# A helical minibinder against an Oceanospirillaceae proteophosphoglycan

The target is a proteophosphoglycan from Oceanospirillaceae, possibly a single domain of it: MATRALMDLSNLQQQIGLQATAKQPPLEQWQPELSGDIDIEIHSDGGWWHQGSAFERQDLVRLFASILRREGDEYFLVTPVEKWRIQVEDRPFVVTLIEADADGIEFVTNVGDSGRIGPEHPLRLSYRQGEAEPLPEVLIRHDLWARLSRNAFYELVEHAVEIDGQWRILSDGESFALVVAE

The starting binder is a 72-residue miniprotein: MTDEEKARYYERQLRELEEDPDAGDDEFDALEKLLAVAIEYAEMRGKPGYKRRLEELARRAARAHERMRARQ

Folding the sequences together gives this model.
Amino acid sequence: MATRALMDLSNLQQQIGLQATAKQPPLEQWQPELSGDIDIEIHSDGGWWHQGSAFERQDLVRLFASILRREGDEYFLVTPVEKWRIQVEDRPFVVTLIEADADGIEFVTNVGDSGRIGPEHPLRLSYRQGEAEPLPEVLIRHDLWARLSRNAFYELVEHAVEIDGQWRILSDGESFALVVAE
Amino acid sequence: MTDEEKARYYERQLRELEEDPDAGDDEFDALEKLLAVAIEYAEMRGKPGYKRRLEELARRAARAHERMRARQ
Repeated sequence: MATRALMDLSNLQQQIGLQATAKQPPLEQWQPELSGDIDIEIHSDGGWWHQGSAFERQDLVRLFASILRREGDEYFLVTPVEKWRIQVEDRPFVVTLIEADADGIEFVTNVGDSGRIGPEHPLRLSYRQGEAEPLPEVLIRHDLWARLSRNAFYELVEHAVEIDGQWRILSDGESFALVVAE
Repeated sequence: MTDEEKARYYERQLRELEEDPDAGDDEFDALEKLLAVAIEYAEMRGKPGYKRRLEELARRAARAHERMRARQ
């Protein structure tokens, strides 16, 4: 199907209606040709930079974050007619807030995504390049993951429980390892 | 796509919204977001003529959005 046909307003209206209340653009349906590279970098602390200058407008950061797509090890900003490659140092998002309730652990990212750690937002351990110990990350959406800020990590650890000699996070009916088992 | 082809794409999308009596906030919001992104790309790419064209479309979209809300 041609990209224009998928992005005709009739198709967009049907797509939005089928996804009820969903605010996310249908990124997976947009298949433009690669337009090139844009000198945008997402740093490990979650900061966005263009040509060595930090983005100062958080609304712009949230706007670009909403059209971010990962393809393998590469990241792109995508619209129906443009696809621009960008650079990401570690992960594109950072969890900045962690809150626990009776059913689990909720999170908020630096770009305004929120959710509950669980089947739809699993927590896992992964290695940052050049580091000997793995660090947690949370799936935010599609194939896009977030690290935790230092404060969010300490808050998460406050809710860890020890099960069979392992520290784990219990959330939304699932259990997630917080450290690598020996 | 060239910048001119991209501008024609956005203008066509806007005309369809302007002519659709059933278009609502979600449709206008989606197009306005795409225009905002395109304007930022044009700025980053150093394309001031294209950026101006997109800004004109964005202003037209905002006016059409207000007219739609006023008729509800």

The site is a largely hydrophobic surface made of helices, strands and loops. The binder's second helix lies across the target's Leu60, Leu63, Phe64 and Ile67 and extends toward its Ile38, Ile40, His50 and Trp84. The binder's first helix covers the target's loop at Pro80 and Val81. Around the edge, the binder's Lys6, Asp26 and Glu40 form salt bridges with the target's Glu82, Lys23 and Arg57, respectively.

All the structures and outcomes here come from computer predictions, and none has been checked by experiment. Each variant is made from the best design so far and compared with it.

## Charged residues along the second helix

The first variant is Glu27Thr, and the modelled interaction gets weaker. Neither side chain has a stable contact with the target, but the binder moves. Its Asp26 loses the salt bridge to the target's Lys23 and its Leu34 leaves the target's Trp30, while its Ala30 picks up the target's Leu18. Threonine branches at the beta carbon and suits a helix less well than glutamate, so it may unsettle this end of the helix. The edit is dropped.

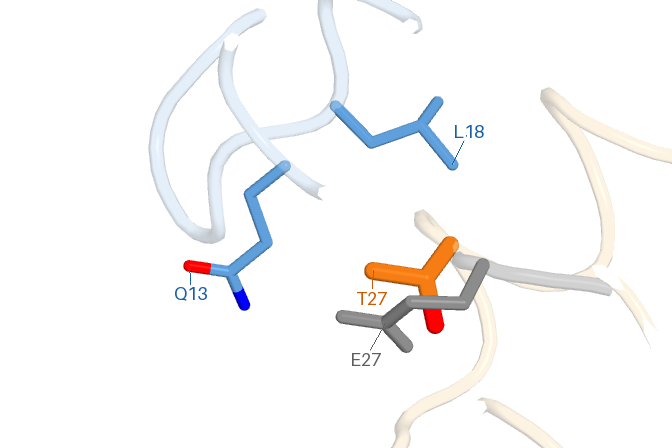
Glu27Thr near the target's Gln13 and Leu18, with the old side chain in gray, the new one in orange and target residues in blue. Throughout, dashed lines are the polar contacts of just the one model drawn; the text follows the consensus of the predictions, so the two can differ.

With Glu40Arg, the modelled interaction becomes much weaker. The binder's Glu40 lies against the target's Leu60 and Phe64 and pairs with its Arg57. Arginine keeps the nonpolar contacts but cannot make that salt bridge, and the binder shifts so that its Val37 loses the target's Thr79. A plausible cause is the arrival of a long, positive side chain near a positive target residue. Glu40 stays.

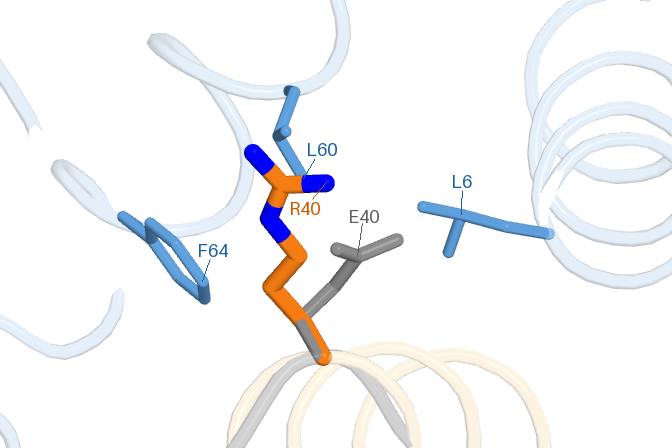
Glu40Arg with the target's Leu6, Leu60 and Phe64, the old binder overlaid on the new pose.

Arg45Ser weakens the modelled interaction. The binder's Arg45 rests against the target's Trp84, a natural partner because an indole ring offers a broad face to both the carbon chain and the flat charged group of arginine. Serine only grazes the ring, so it is probably too short for the job. The binder also moves, again separating its Val37 from the target's Thr79, and Arg45 is retained.

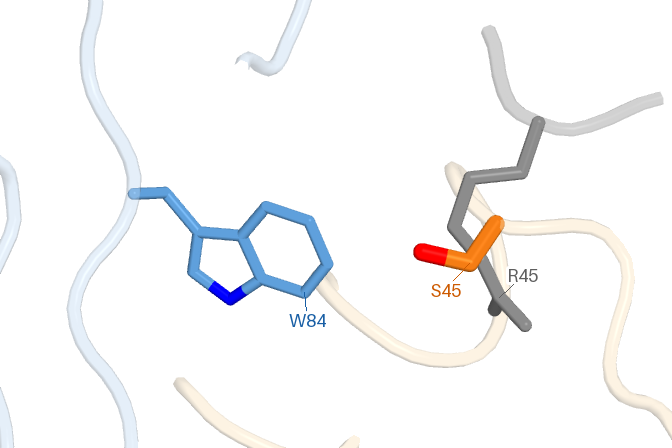
Arg45Ser beside the target's Trp84.

Next is Lys33Arg, which makes the modelled interaction stronger. The binder's Lys33 touches the target's Leu63, and arginine holds that contact while also reaching the target's Leu18 and Ala22. The charge is unchanged, so the gain likely comes from the longer reach and wider tip of arginine covering more surface. This becomes the best design so far.

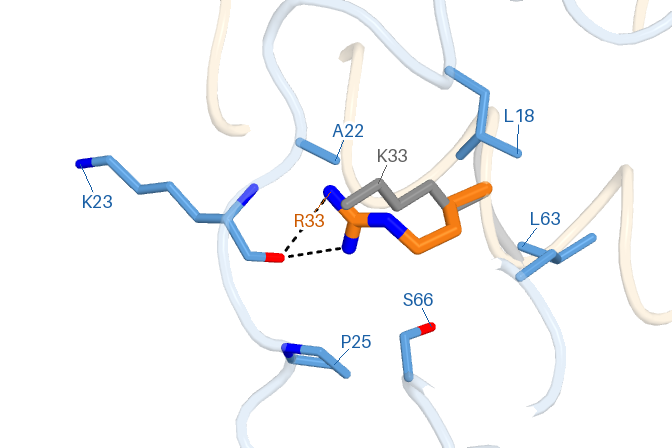
Lys33Arg among the target's Leu18, Ala22, Lys23, Pro25, Leu63 and Ser66, the old binder overlaid on the new pose.

Changing that same position by Arg33Glu gives a weaker modelled interaction. Glutamate still meets the target's Leu63, but the contacts with Leu18 and Ala22 go and the binder repositions. Both lysine and glutamate fall short of those residues, which fits the idea that reach matters here, although the reversed charge could also contribute. Arg33 is carried forward.

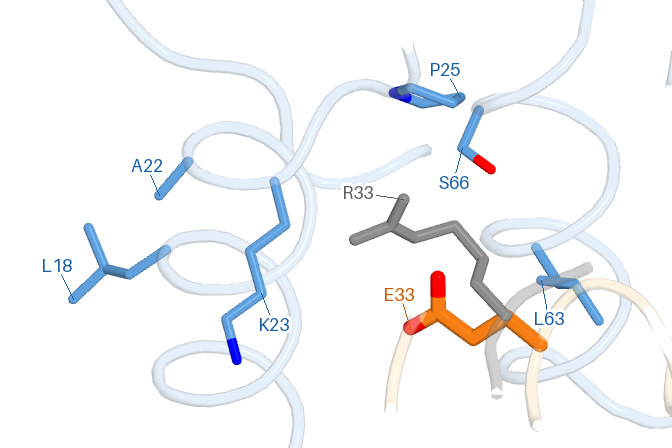
Arg33Glu with the target's Leu18, Ala22, Lys23, Pro25, Leu63 and Ser66.

## The first helix and the target's Pro80–Val81 loop

Met1Tyr and Tyr9Ile come together, and the modelled interaction gets far weaker. Beforehand, the binder's Met1 sits against the target's Val81, and its Tyr9 covers Pro80 and Val81. Afterward, Tyr1 lies against the target's Asp8 and hydrogen bonds to it, while Ile9 only brushes the target's Leu9 and Leu12. Both positions have left the loop.

In this new placement, the binder's Arg12, Gln13 and Ala30 meet the target's Leu9, Ile16 and Ala20, respectively, but its Asp26 and Leu34 lose the target's Lys23 and Trp30. Aromatic rings stack well on proline, so removing Tyr9 is a reasonable suspect, though the effects of the two edits cannot be separated. Neither is kept.

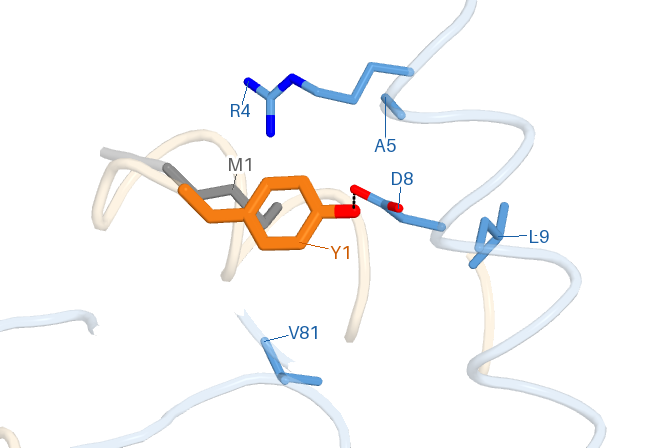
Met1Tyr with the target's Arg4, Ala5, Asp8, Leu9 and Val81, the old binder overlaid on the new pose.

## The patch between the target's Phe64 and Trp84

The pair Tyr41Ile and Glu43Asp strengthens the modelled interaction. The binder's Tyr41 contacts the target's Ile38, Phe64, Leu77, Glu82 and Trp84, and the smaller isoleucine keeps only Phe64, Glu82 and Trp84. Position 43 has no lasting target contact as either acid. As the binder resettles, its Val37 loses the target's Phe64 and its Met44 loses the target's Ile38.

The contacts alone do not explain the gain, since they only diminish. A compact nonpolar side chain may let the helix seat more comfortably than tyrosine does, but Asp43 could play a part too. Both edits enter the best design so far.

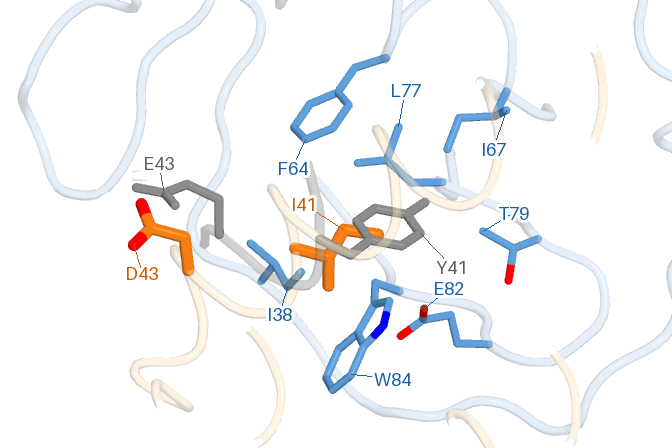
Tyr41Ile and Glu43Asp, shown with the target's Ile38, Phe64, Ile67, Leu77, Thr79, Glu82 and Trp84.

## The flank facing the target's N-terminal region

For Glu55Gly with Ala58Trp, both in the binder's third helix, the modelled interaction stays about the same. Position 55 has no consistent target contact before or after. Ala58 has none either, whereas tryptophan reaches the target's Leu12 and Gln15. The binder shifts, its Arg33 hydrogen bonds to the target's Ser66, and its Ala36 and Ile39 meet the target's Ile16 and Leu12. This extra surface may be worth little, or a helix-destabilizing glycine may cancel the benefit. The pair is set aside.

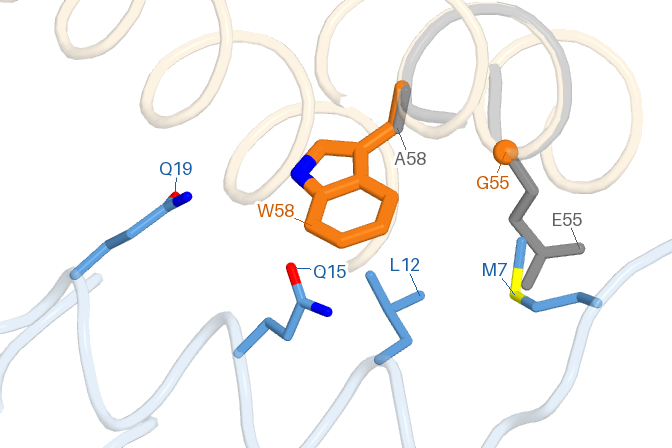
Ala58Trp and Glu55Gly near the target's Met7, Leu12, Gln15 and Gln19, the old binder overlaid on the new pose.

Glu40Gln plus Glu55Met leaves the modelled interaction essentially unchanged. In the best design so far, the binder's Glu40 touches the target's Leu60 and Phe64 but no longer shows the Arg57 salt bridge, and glutamine makes the same contacts. Met55, like the glutamate it replaces, finds no regular partner. Elsewhere, the binder's Arg33 regains the target's Ala22 and its Ile39 meets the target's Leu12.

The edits are not kept, but they suggest that position 40 can do without a negative charge in this design. The earlier penalty may therefore owe more to the charge or bulk of arginine than to the missing glutamate.

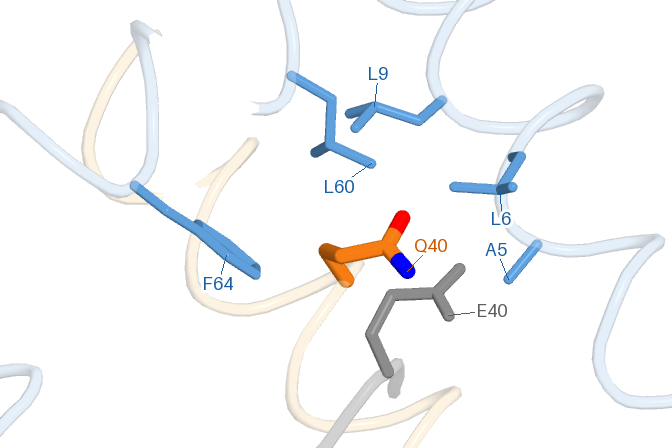
Glu40Gln with the target's Ala5, Leu6, Leu9, Leu60 and Phe64.

Glu32Gln has little effect on the modelled interaction. The binder's Glu32 makes no persistent contact, while glutamine leans against the target's Ile16 as the binder adjusts. A neutral amide should be easier to place beside a hydrocarbon than an acid is, but this peripheral contact seems to add little. Glu32 remains.

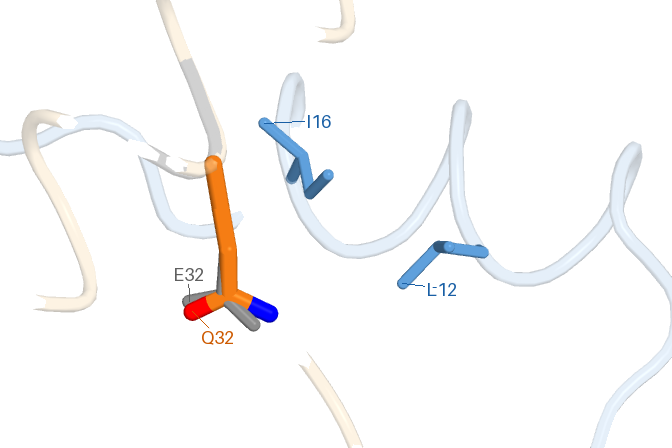
Glu32Gln beside the target's Leu12 and Ile16, the old binder overlaid on the new pose.

## The target's hydrophobic face and its rim

After Met44Arg, the modelled interaction is about as strong as before. The binder's Met44 nestles among the target's Ile40, His50, Phe55 and Phe64. Arginine keeps His50 and Phe64, gives up the others and adds a hydrogen bond to His50 that involves the backbone. The binder also shifts, returning its Val37 to the target's Phe64. The new contacts may roughly offset the lost ones, with the carbon chain of arginine partly standing in for methionine. The edit is not adopted.

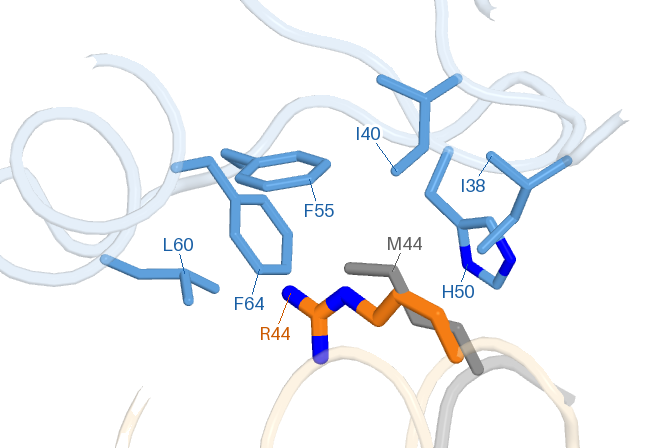
Met44Arg among the target's Ile38, Ile40, His50, Phe55, Leu60 and Phe64.

Ile39Met makes no appreciable difference to the modelled interaction. Neither residue holds a contact with the target, so exchanging one nonpolar side chain for another presumably changes little at the interface. The binder keeps Ile39.

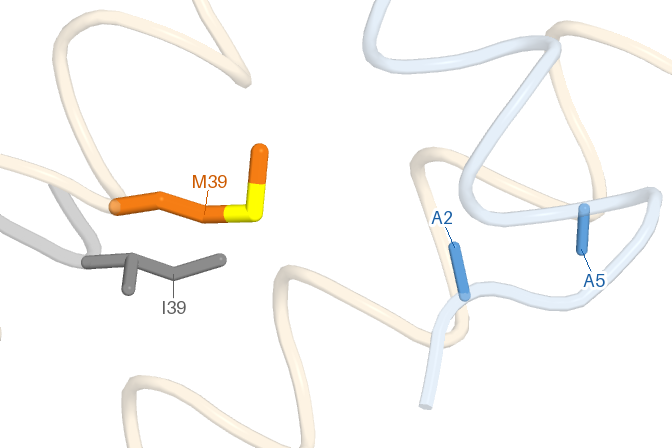
Ile39Met near the target's Ala2 and Ala5.

Combining Asp26Gln with Glu40Ser also leaves the modelled interaction about level. The binder's Asp26 forms a salt bridge with the target's Lys23, which glutamine merely skims. At position 40, serine retains the target's Phe64 but loses Leu60. The helix moves so that its Val37 and Met44 recover the target's Phe64 and Ile38, while its Ile41 loses Phe64. Either the two acids contribute modestly in this design or the repacking compensates for them. Neither edit is carried forward.

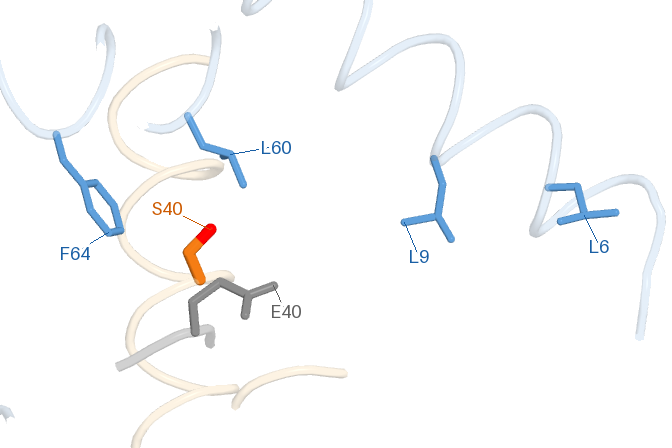
Glu40Ser with the target's Leu6, Leu9, Leu60 and Phe64.

With Glu55His, the modelled interaction again holds steady. The binder shifts, but histidine engages the target no more reliably than glutamate does. Alongside the variants containing glycine and methionine here, this suggests that the binder's position 55 has little role in the interface. It stays a glutamate.

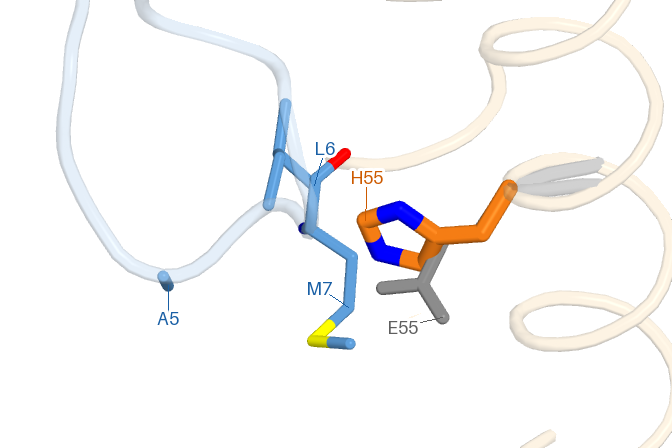
Glu55His near the target's Ala5, Leu6 and Met7, the old binder overlaid on the new pose.

Val37Ala together with Met44Leu produces a stronger modelled interaction. The binder's Val37 touches the target's Leu63 and Ile67, and alanine keeps only Leu63. Leucine at position 44 preserves methionine's contacts with the target's Ile40, His50 and Phe64 but not Phe55. The binder's Lys6 also loses its salt bridge to the target's Glu82.

Once more, the contacts do not account for the improvement. Alanine favors a helix more than valine does, and leucine fills a hydrophobic hollow with less flexibility than methionine, so either edit or both could be responsible. Both are kept.

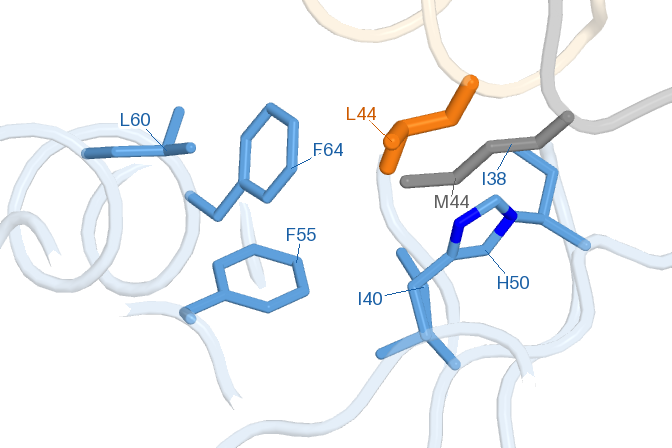
Met44Leu among the target's Ile38, Ile40, His50, Phe55, Leu60 and Phe64.

## What this target wants from a binder

The best design overall carries Lys33Arg, Val37Ala, Tyr41Ile, Glu43Asp and Met44Leu. Its modelled interaction is far stronger than that of the starting design, and its interface is predicted with confidence.

Its sequence is: MTDEEKARYYERQLRELEEDPDAGDDEFDALERLLAAAIEIADLRGKPGYKRRLEELARRAARAHERMRARQ

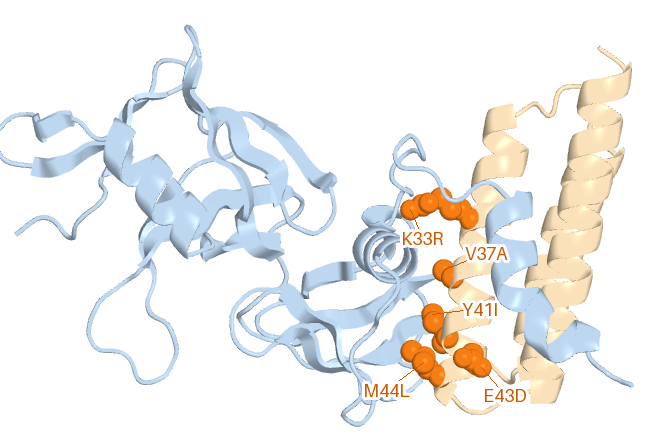
The final complex, with the target in pale blue, the binder in pale orange and the side chains that differ from the start as orange spheres.

The predictions favor a second helix that presents compact nonpolar side chains to the target's hydrophobic face. The binder's Ala37 meets the target's Leu63, its Ile41 meets Phe64 and Trp84, and its Leu44 meets Ile40, His50 and Phe64. These residues all arrived in paired edits, so they are best supported as a set. The binder's Leu34, never edited, contacts the target's Trp30, Thr79 and Pro80.

On either side of that core, the predictions favor long arginines at binder positions 33 and 45, against the target's Leu63 and Trp84. Arg33 wins on its own even though its contacts with the target's Leu18 and Ala22 are absent from the final model. The binder's Glu40 ends up paired with the target's Arg57 and hydrogen bonded to its Gln13, although variants with glutamine or serine there fare about as well.

The first helix is best left covering the target's Pro80 and Val81 through Met1, Lys6, Tyr9 and Tyr10, with Tyr10 also hydrogen bonding to the target's Thr79 and Glu82. On the flank, the binder's Glu32 and Ala36 touch the target's Ile16, its Ala58 touches Leu12 and its Arg59 pairs with Asp8, but variants that add contacts on this side bring no predicted gain.

The predictions most strongly disfavor arginine at binder position 40 and the combination of Met1Tyr with Tyr9Ile. They also go against threonine at 27, glutamate at 33 and serine at 45.